# Fitting a nanobody to a helical face of adenosylcobinamide kinase

This site on bacterial adenosylcobinamide kinase posed a problem of mixed chemistry. Its mostly helical surface set small alanine and serine side chains among larger hydrophobic ones and charges of both signs, all for one nanobody to accommodate.

Target sequence: MGKICLITGGARSGKSDYAQGLAEKIKGRRVFIATCPILDDELKKRIDKHKESRRGRGWTTIEETVDIEGALLKAKDSSVIVVDCLTLWVNNILYHATKDGVELNEERVFALCSGVVSGARSAKGLVIFVTNEIGMGIVPENRLARRYRDLLGRCNQTIASMADEVILMVSGVPVRIKPCSQGGVP

Starting nanobody: EVQLVESGGGLVQPGGSLRLSCAASGVTGYVPYGGWFRQAPGKGREFVATHNDVLFLGRTNYADSVKGRFTISRDNAGNSVYLQMNSLRAEDTAVYYCLFIIPYPTGGYQATDYWGQGTQVTVSS

Predicted structure:
Amino acid sequence: MGKICLITGGARSGKSDYAQGLAEKIKGRRVFIATCPILDDELKKRIDKHKESRRGRGWTTIEETVDIEGALLKAKDSSVIVVDCLTLWVNNILYHATKDGVELNEERVFALCSGVVSGARSAKGLVIFVTNEIGMGIVPENRLARRYRDLLGRCNQTIASMADEVILMVSGVPVRIKPCSQGGVP
Amino acid sequence: EVQLVESGGGLVQPGGSLRLSCAASGVTGYVPYGGWFRQAPGKGREFVATHNDVLFLGRTNYADSVKGRFTISRDNAGNSVYLQMNSLRAEDTAVYYCLFIIPYPTGGYQATDYWGQGTQVTVSS
């Protein structure tokens, strides 16, 4: 069954590069699940450049903004999968729920994250999730931004609780916080 | 303490049907996710079907090998998950495990996955 690594940290870049670097140490087929939606032609060009760069390094890219569970099931035979990122994923599902007139609460985010973990467990290899610790920052001015912050925080808690490894990026330096040295904390 | 009990396995001829059940006991709180995995002799455990009660509308996923033949469902209380298996084939022979993702009793949305002990399904003539 697949092992789960969660890489989190502040808004500074380096989490994605670190995740890809870890995955590139693993021999075999590599899949990158990209959650960034294509909103305009300029963004599309940047996304395409990143996809081509990854292809040159032996990656296959799956673009999926909402159904991460389904994307993981498609990639289940890969040696390693990187999901980049849960931050955008939660924003995407909040956007769709709002458009459909459906309330997205923490219980429903827990349900969605549960599906994502199950999808990761069906993989034969390592699954690496990238996310942010945005709850450690300034509290946003408006209610929607505060709600998004809280929902992402719950997503991160759910994924981390079931992850085999959690790595915090501090100013570009990785710190393993799960499992902890000397046997971990309950 | 949480316990999962699978039932409904057995020996069946090709083309036959079975219905698997998995009941969770000792569960407090909301349990949105239930699913089935299987393990054939000499192979790894593989995904079969999942039911996730997202937004209270229900959502299902199936492995391609079982799509159209298997149906996952849950009871209204959400503590049982079922797998209706129709048009069974020899390659469906495996130990079937249920999975629930259950919140930890001590709070929050921290959770762990709970697996049943498995039930044998054998499809042979």

All structures and binding changes were computed, and none was checked by measurement. Numbering runs sequentially along each chain, and residues are the binder's unless marked as the target's.

## D113->E

In CDR3, D113 formed a salt bridge with target R121. Benchmarked against the starting design, the variant ranked higher for predicted binding and became the working design. E113 kept the bridge and also lay against target R121 and M162. Its extra methylene probably added packing while preserving the charge pair.

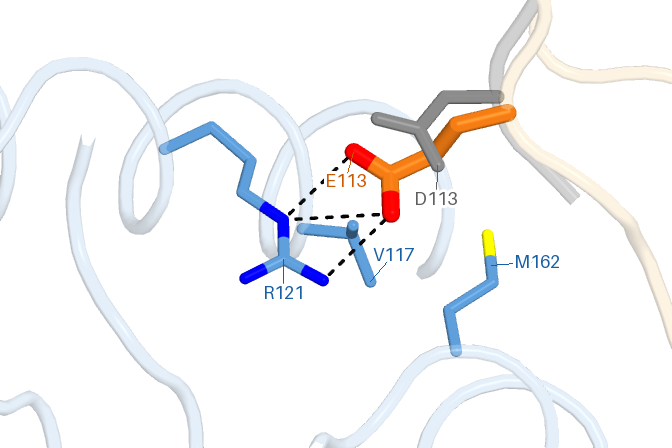
D113->E near target V117, R121 and M162, with the old side chain gray, the new one orange and the target blue. Here and below, any dashes link polar atoms that lie close in one sampled model; the description keeps to bonds found in a majority of the models.

## I101->W

I101 in CDR3 rested against target S114, V117 and M162. In simulations of the complex, the variant was predicted to bind much less favorably than the working design and was dropped. No reliable pose emerged, so crowding by the large indole was only a guess.

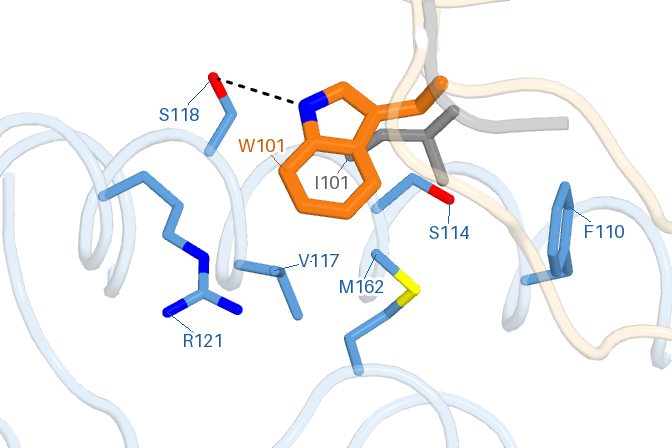
I101->W near target S114, V117, S118 and M162.

## P32->F, N52->S, L55->Y and T112->E

P32 in CDR1 touched target F110 and A111. In CDR2, N52 hydrogen-bonded to the backbone of target A111, and L55 met target L104 and R108. T112 in CDR3 had no steady partner. My read of the prediction: probably a large loss in affinity. The discarded variant could not be placed with confidence, and no single substitution could be blamed.

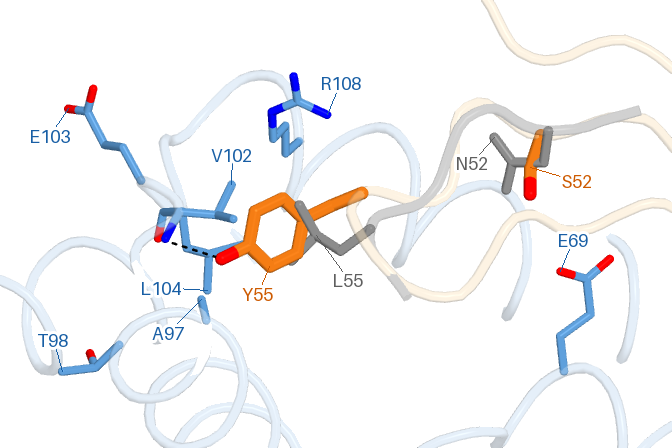
L55->Y and N52->S near target E69, V102, L104 and R108.

## Y33->A, V54->N, L57->R and P103->Q

Y33 in CDR1 covered target S114, G115 and S118, hydrogen-bonding to the last. In CDR2, V54 touched target L112, and L57 touched target V66 and D67. P103 in CDR3 met target F110. Against the working design, this variant ranked far higher for predicted binding, and all four substitutions were carried forward.

R57 formed a salt bridge with target D67, N54 contacted target A111 and L112, and Q103 stayed on target F110. A33 only grazed the surface, and the nanobody shifted, rearranging its framework contacts. Less bulk against the helix and a new charge pair may have improved the seating, but neither was isolated.

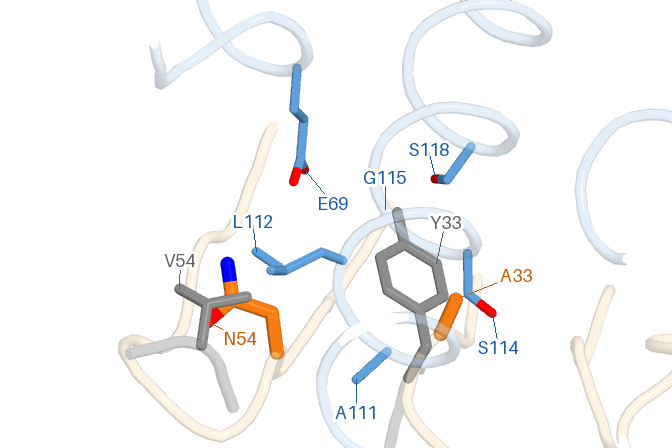
V54->N and Y33->A near target A111, L112, S114 and S118.

## R59->K

R59 in CDR2 formed salt bridges with target D67 and E69 and leaned on target L73. In simulations, the variant was predicted to bind less favorably than the working design and was set aside. K59 held no steady contact, and N54 lost its packing. Charge alone seemed insufficient without arginine's reach and broad guanidinium group.

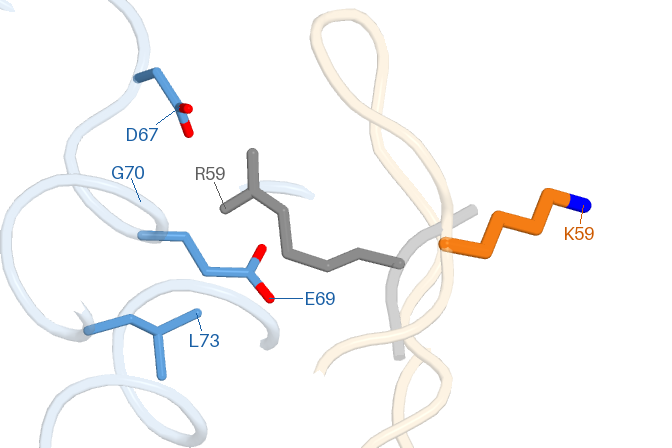
R59->K near target D67, E69 and L73.

## P32->L

P32 now sat against target F110, A111 and S114. I read the prediction as a probable large drop in affinity, and proline stayed. There was no trustworthy pose to explain it, though proline's compact ring may have held CDR1 in shape.

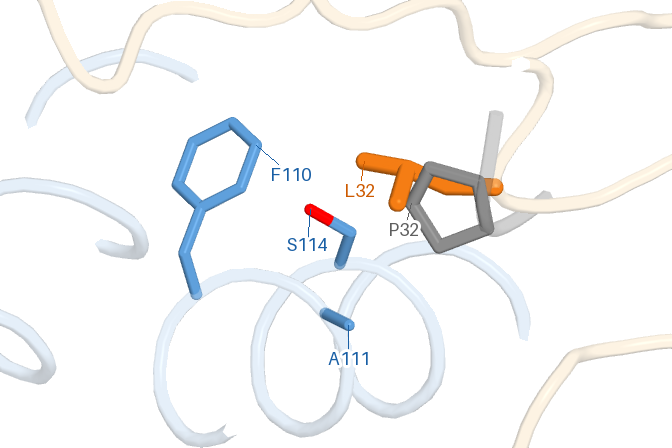
P32->L near target F110, A111 and S114.

## I101->W in the shifted pose

I101 still contacted target S114, V117 and M162 when this substitution recurred. Benchmarked against the working design, the variant ranked far lower for predicted binding and was not kept. W101 retained those partners and added target S118, but P32, N54 and F56 each lost packing. The indole probably disturbed the seating of the other loops.

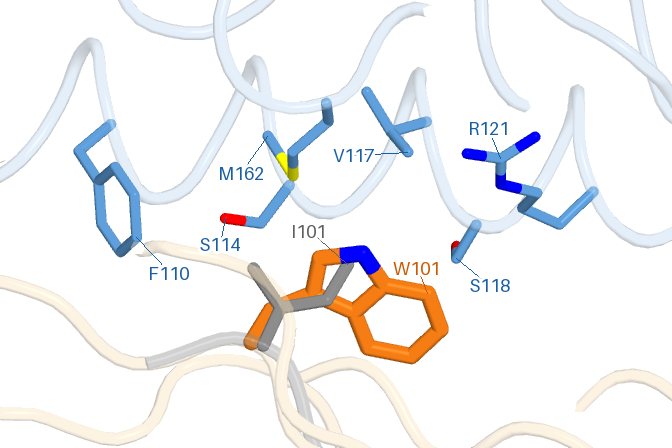
I101->W beside target S114, V117, S118 and M162.

## N54->G, L55->F, R59->D and Y109->H

N54 touched target A111 and L112, L55 lay along target E107, R108 and A111, and R59 bridged target D67 and E69. Y109 in CDR3 met target E106 and R154. The simulated variant was predicted to bind far less favorably, leaving the working design unchanged.

The G54 backbone hydrogen-bonded to target R108, F55 moved to target A97, V102 and L112, and H109 met target Q157. D59 had no stable partner, and F56 lost packing. Charge reversal beside the target's acids was one plausible contributor.

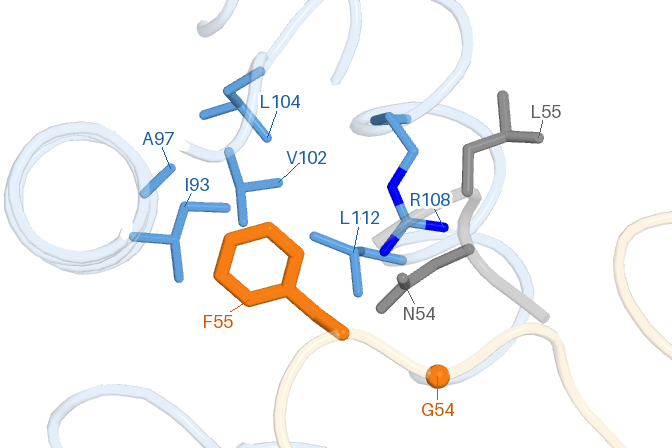
L55->F and N54->G near target V102, R108 and L112, with the old binder laid onto the new pose.

## P32->K

This substitution replaced the ring touching target F110, A111 and S114 with a long, charged chain. My read of the computation: probably a large affinity loss, so proline remained. The pose was too uncertain to interpret, but lysine, like leucine, lacked proline's backbone restraint.

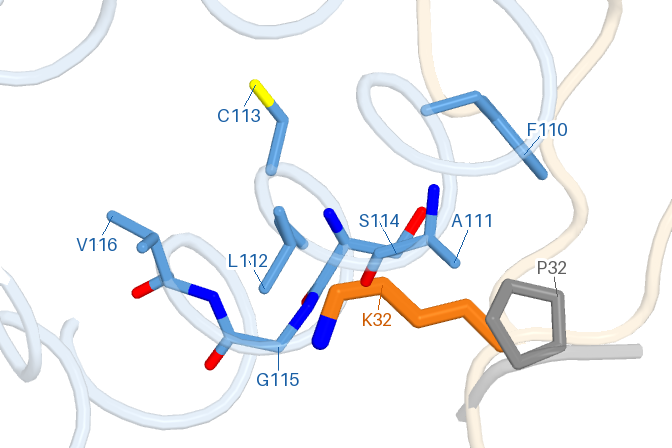
P32->K near target F110, A111 and S114, with the variant laid onto the earlier design's pose.

## P32->F, N54->T, L55->F and F56->L

P32, N54 and L55 all contacted target A111 and its neighbors, while F56 in CDR2 nestled among target V102, L104, R108 and L112. Compared with the working design, the variant ranked far lower for predicted binding and was dropped.

F32 met target A111, S114 and G115, and F55 kept only target R108. T54 and L56 barely reached the surface, and I101 left target S114 and V117. The cost seemed spread across the loops.

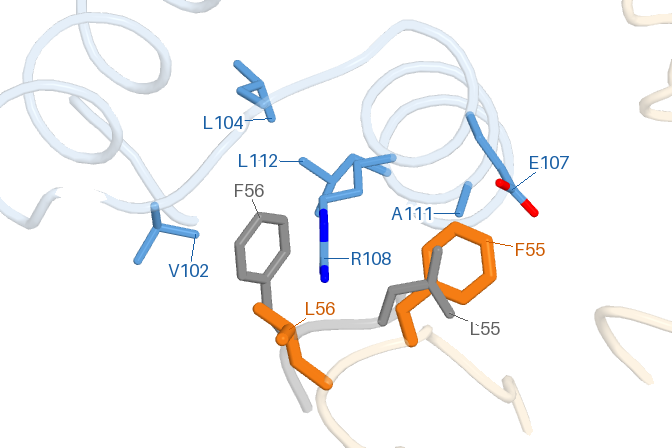
L55->F and F56->L near target V102, L104, R108 and L112.

## L55->F

L55 lay against target E107, R108 and A111, with its backbone hydrogen-bonded to that arginine. From simulations, the variant was expected to bind about as favorably as the working design, which was retained. F55 kept the same packing partners, though the hydrogen bond was not seen. This spot apparently accepted either hydrophobic side chain, suggesting that L55->F alone had not caused the earlier combined losses.

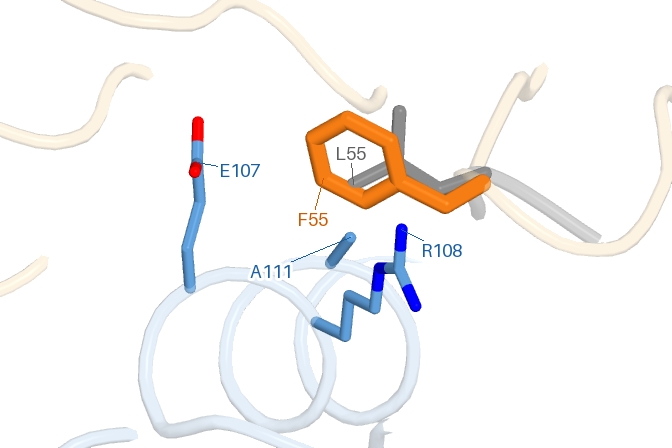
L55->F near target E107, R108 and A111.

## N54->D

The neutral N54 contacted target A111 and L112. My reading of the model was a probable steep fall in affinity, and asparagine stayed. D54 traded that packing for a backbone hydrogen bond to target R108, while L55 slipped off target E107 and A111 and F56 left target V102. A carboxylate, costly to strip of water, probably suited this nonpolar patch poorly.

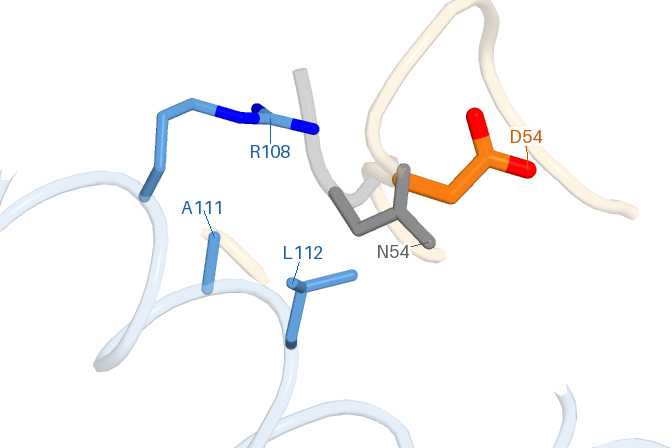
N54->D near target R108, A111 and L112.

## A33->E

A33 only brushed target S114 and S118. Benchmarked against the working design, the variant ranked far lower for predicted binding and was discarded. E33 contacted both serines and hydrogen-bonded to target S118, but sat close to target E69. N52 lost its hydrogen bonds to target E69 and S118. Repulsion and those lost bonds likely outweighed the added contact.

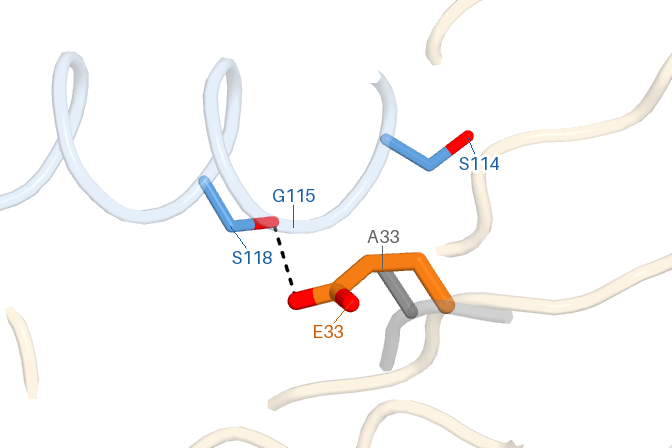
A33->E near target S114, G115 and S118.

## A111->L

The binder's own A111, in CDR3, touched target F110 and M162 and made a backbone hydrogen bond to target S161. The modelled variant bound much less favorably than the working design and was not kept. L111 preserved these contacts and added target S114 and T158, but P32, F56 and I101 each lost packing. The larger side chain seemed to gain its contacts at their expense.

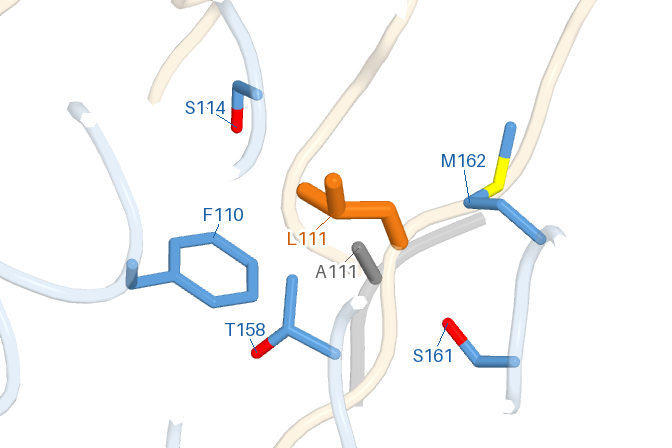
Binder A111->L near target F110, S114, T158 and M162.

## F56->L, R59->N, A111->T and E113->I

F56 occupied the patch around target L104 and L112, and binder A111 met target F110 and M162. R59 paired with target D67 and E69, and E113 with target R121. My read on this prediction: probably a large loss in affinity, so the working design stood. Both charged residues were gone, a plausible cost, but without a dependable pose the cause remained open.

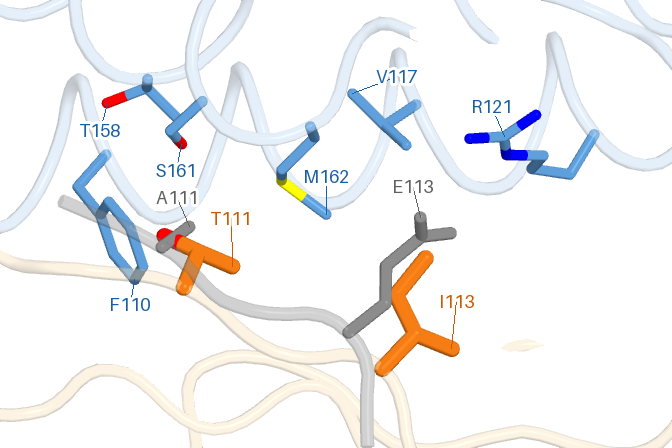
Binder A111->T and E113->I near target F110, R121 and M162.

## R59->L

Here a hydrophobic side chain replaced the arginine spanning target D67, E69 and L73. Set against the working design, the variant ranked far lower for computed binding and was dropped. L59 only skimmed target E69, and N54 and L55 lost packing. As with lysine, losing the salt bridges probably loosened CDR2.

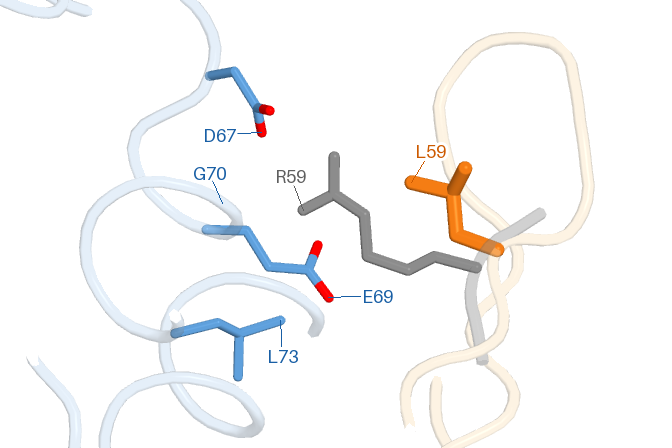
R59->L near target D67, E69 and L73.

## N54->T, F56->L, Q110->V and A111->L

N54 and F56 shared target L112, with F56 also reaching target V102, L104 and R108. In CDR3, Q110 grazed target R154 and S161, and binder A111 met target F110 and M162. In simulations, the variant was predicted to bind far less favorably than the working design and was set aside.

T54 made only glancing contact, and L56 met target V66 and L112. V110 settled on target S161, while L111 extended to target C113, S114 and T158. Reduced CDR2 packing may have compounded the penalty seen with A111->L alone.

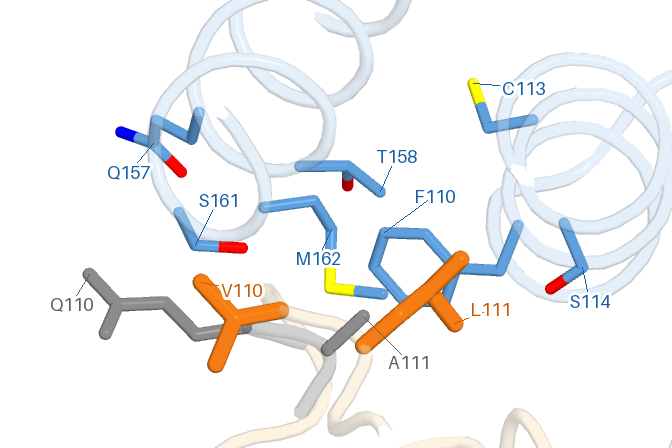
Binder A111->L and Q110->V near target F110, T158, S161 and M162.

## The resulting design

The best design combined D113->E with Y33->A, V54->N, L57->R and P103->Q. It ranked far above the start for predicted binding, and its interface was modelled with confidence.

Final sequence: EVQLVESGGGLVQPGGSLRLSCAASGVTGYVPAGGWFRQAPGKGREFVATHNDNLFRGRTNYADSVKGRFTISRDNAGNSVYLQMNSLRAEDTAVYYCLFIIQYPTGGYQATEYWGQGTQVTVSS

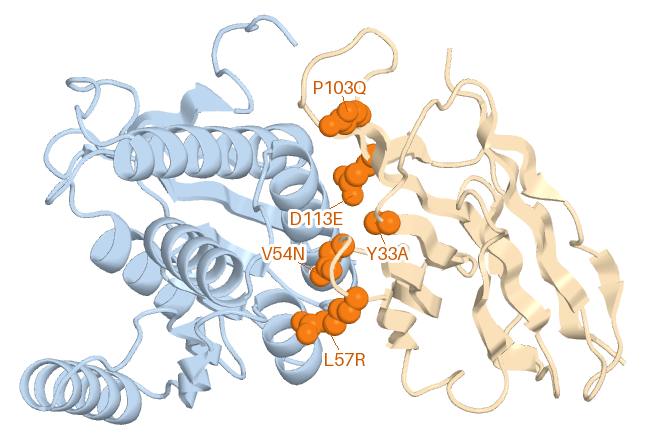
The final complex, with the target pale blue, the binder pale orange and the side chains that differ from the start as orange spheres.

## What the predictions favored

The predictions favored long, complementary charges: R59 across target D67 and E69, and E113 against target R121. R57 also paired with target D67, although it was tested only as part of a group. In CDR2, a neutral N54, leucine or phenylalanine at position 55, and the aromatic F56 carried the packing around target R108, A111 and L112. F56 was never changed alone, so the need for its ring remained an inference.

Around target F110, S114 and M162, the models preferred compact side chains: proline at binder position 32, isoleucine at 101 and alanine at 111. They disfavored extra bulk at those positions, acids at binder positions 33 and 54, and every replacement tried for R59. Added local contact was no advantage in itself when the other loops lost their fit.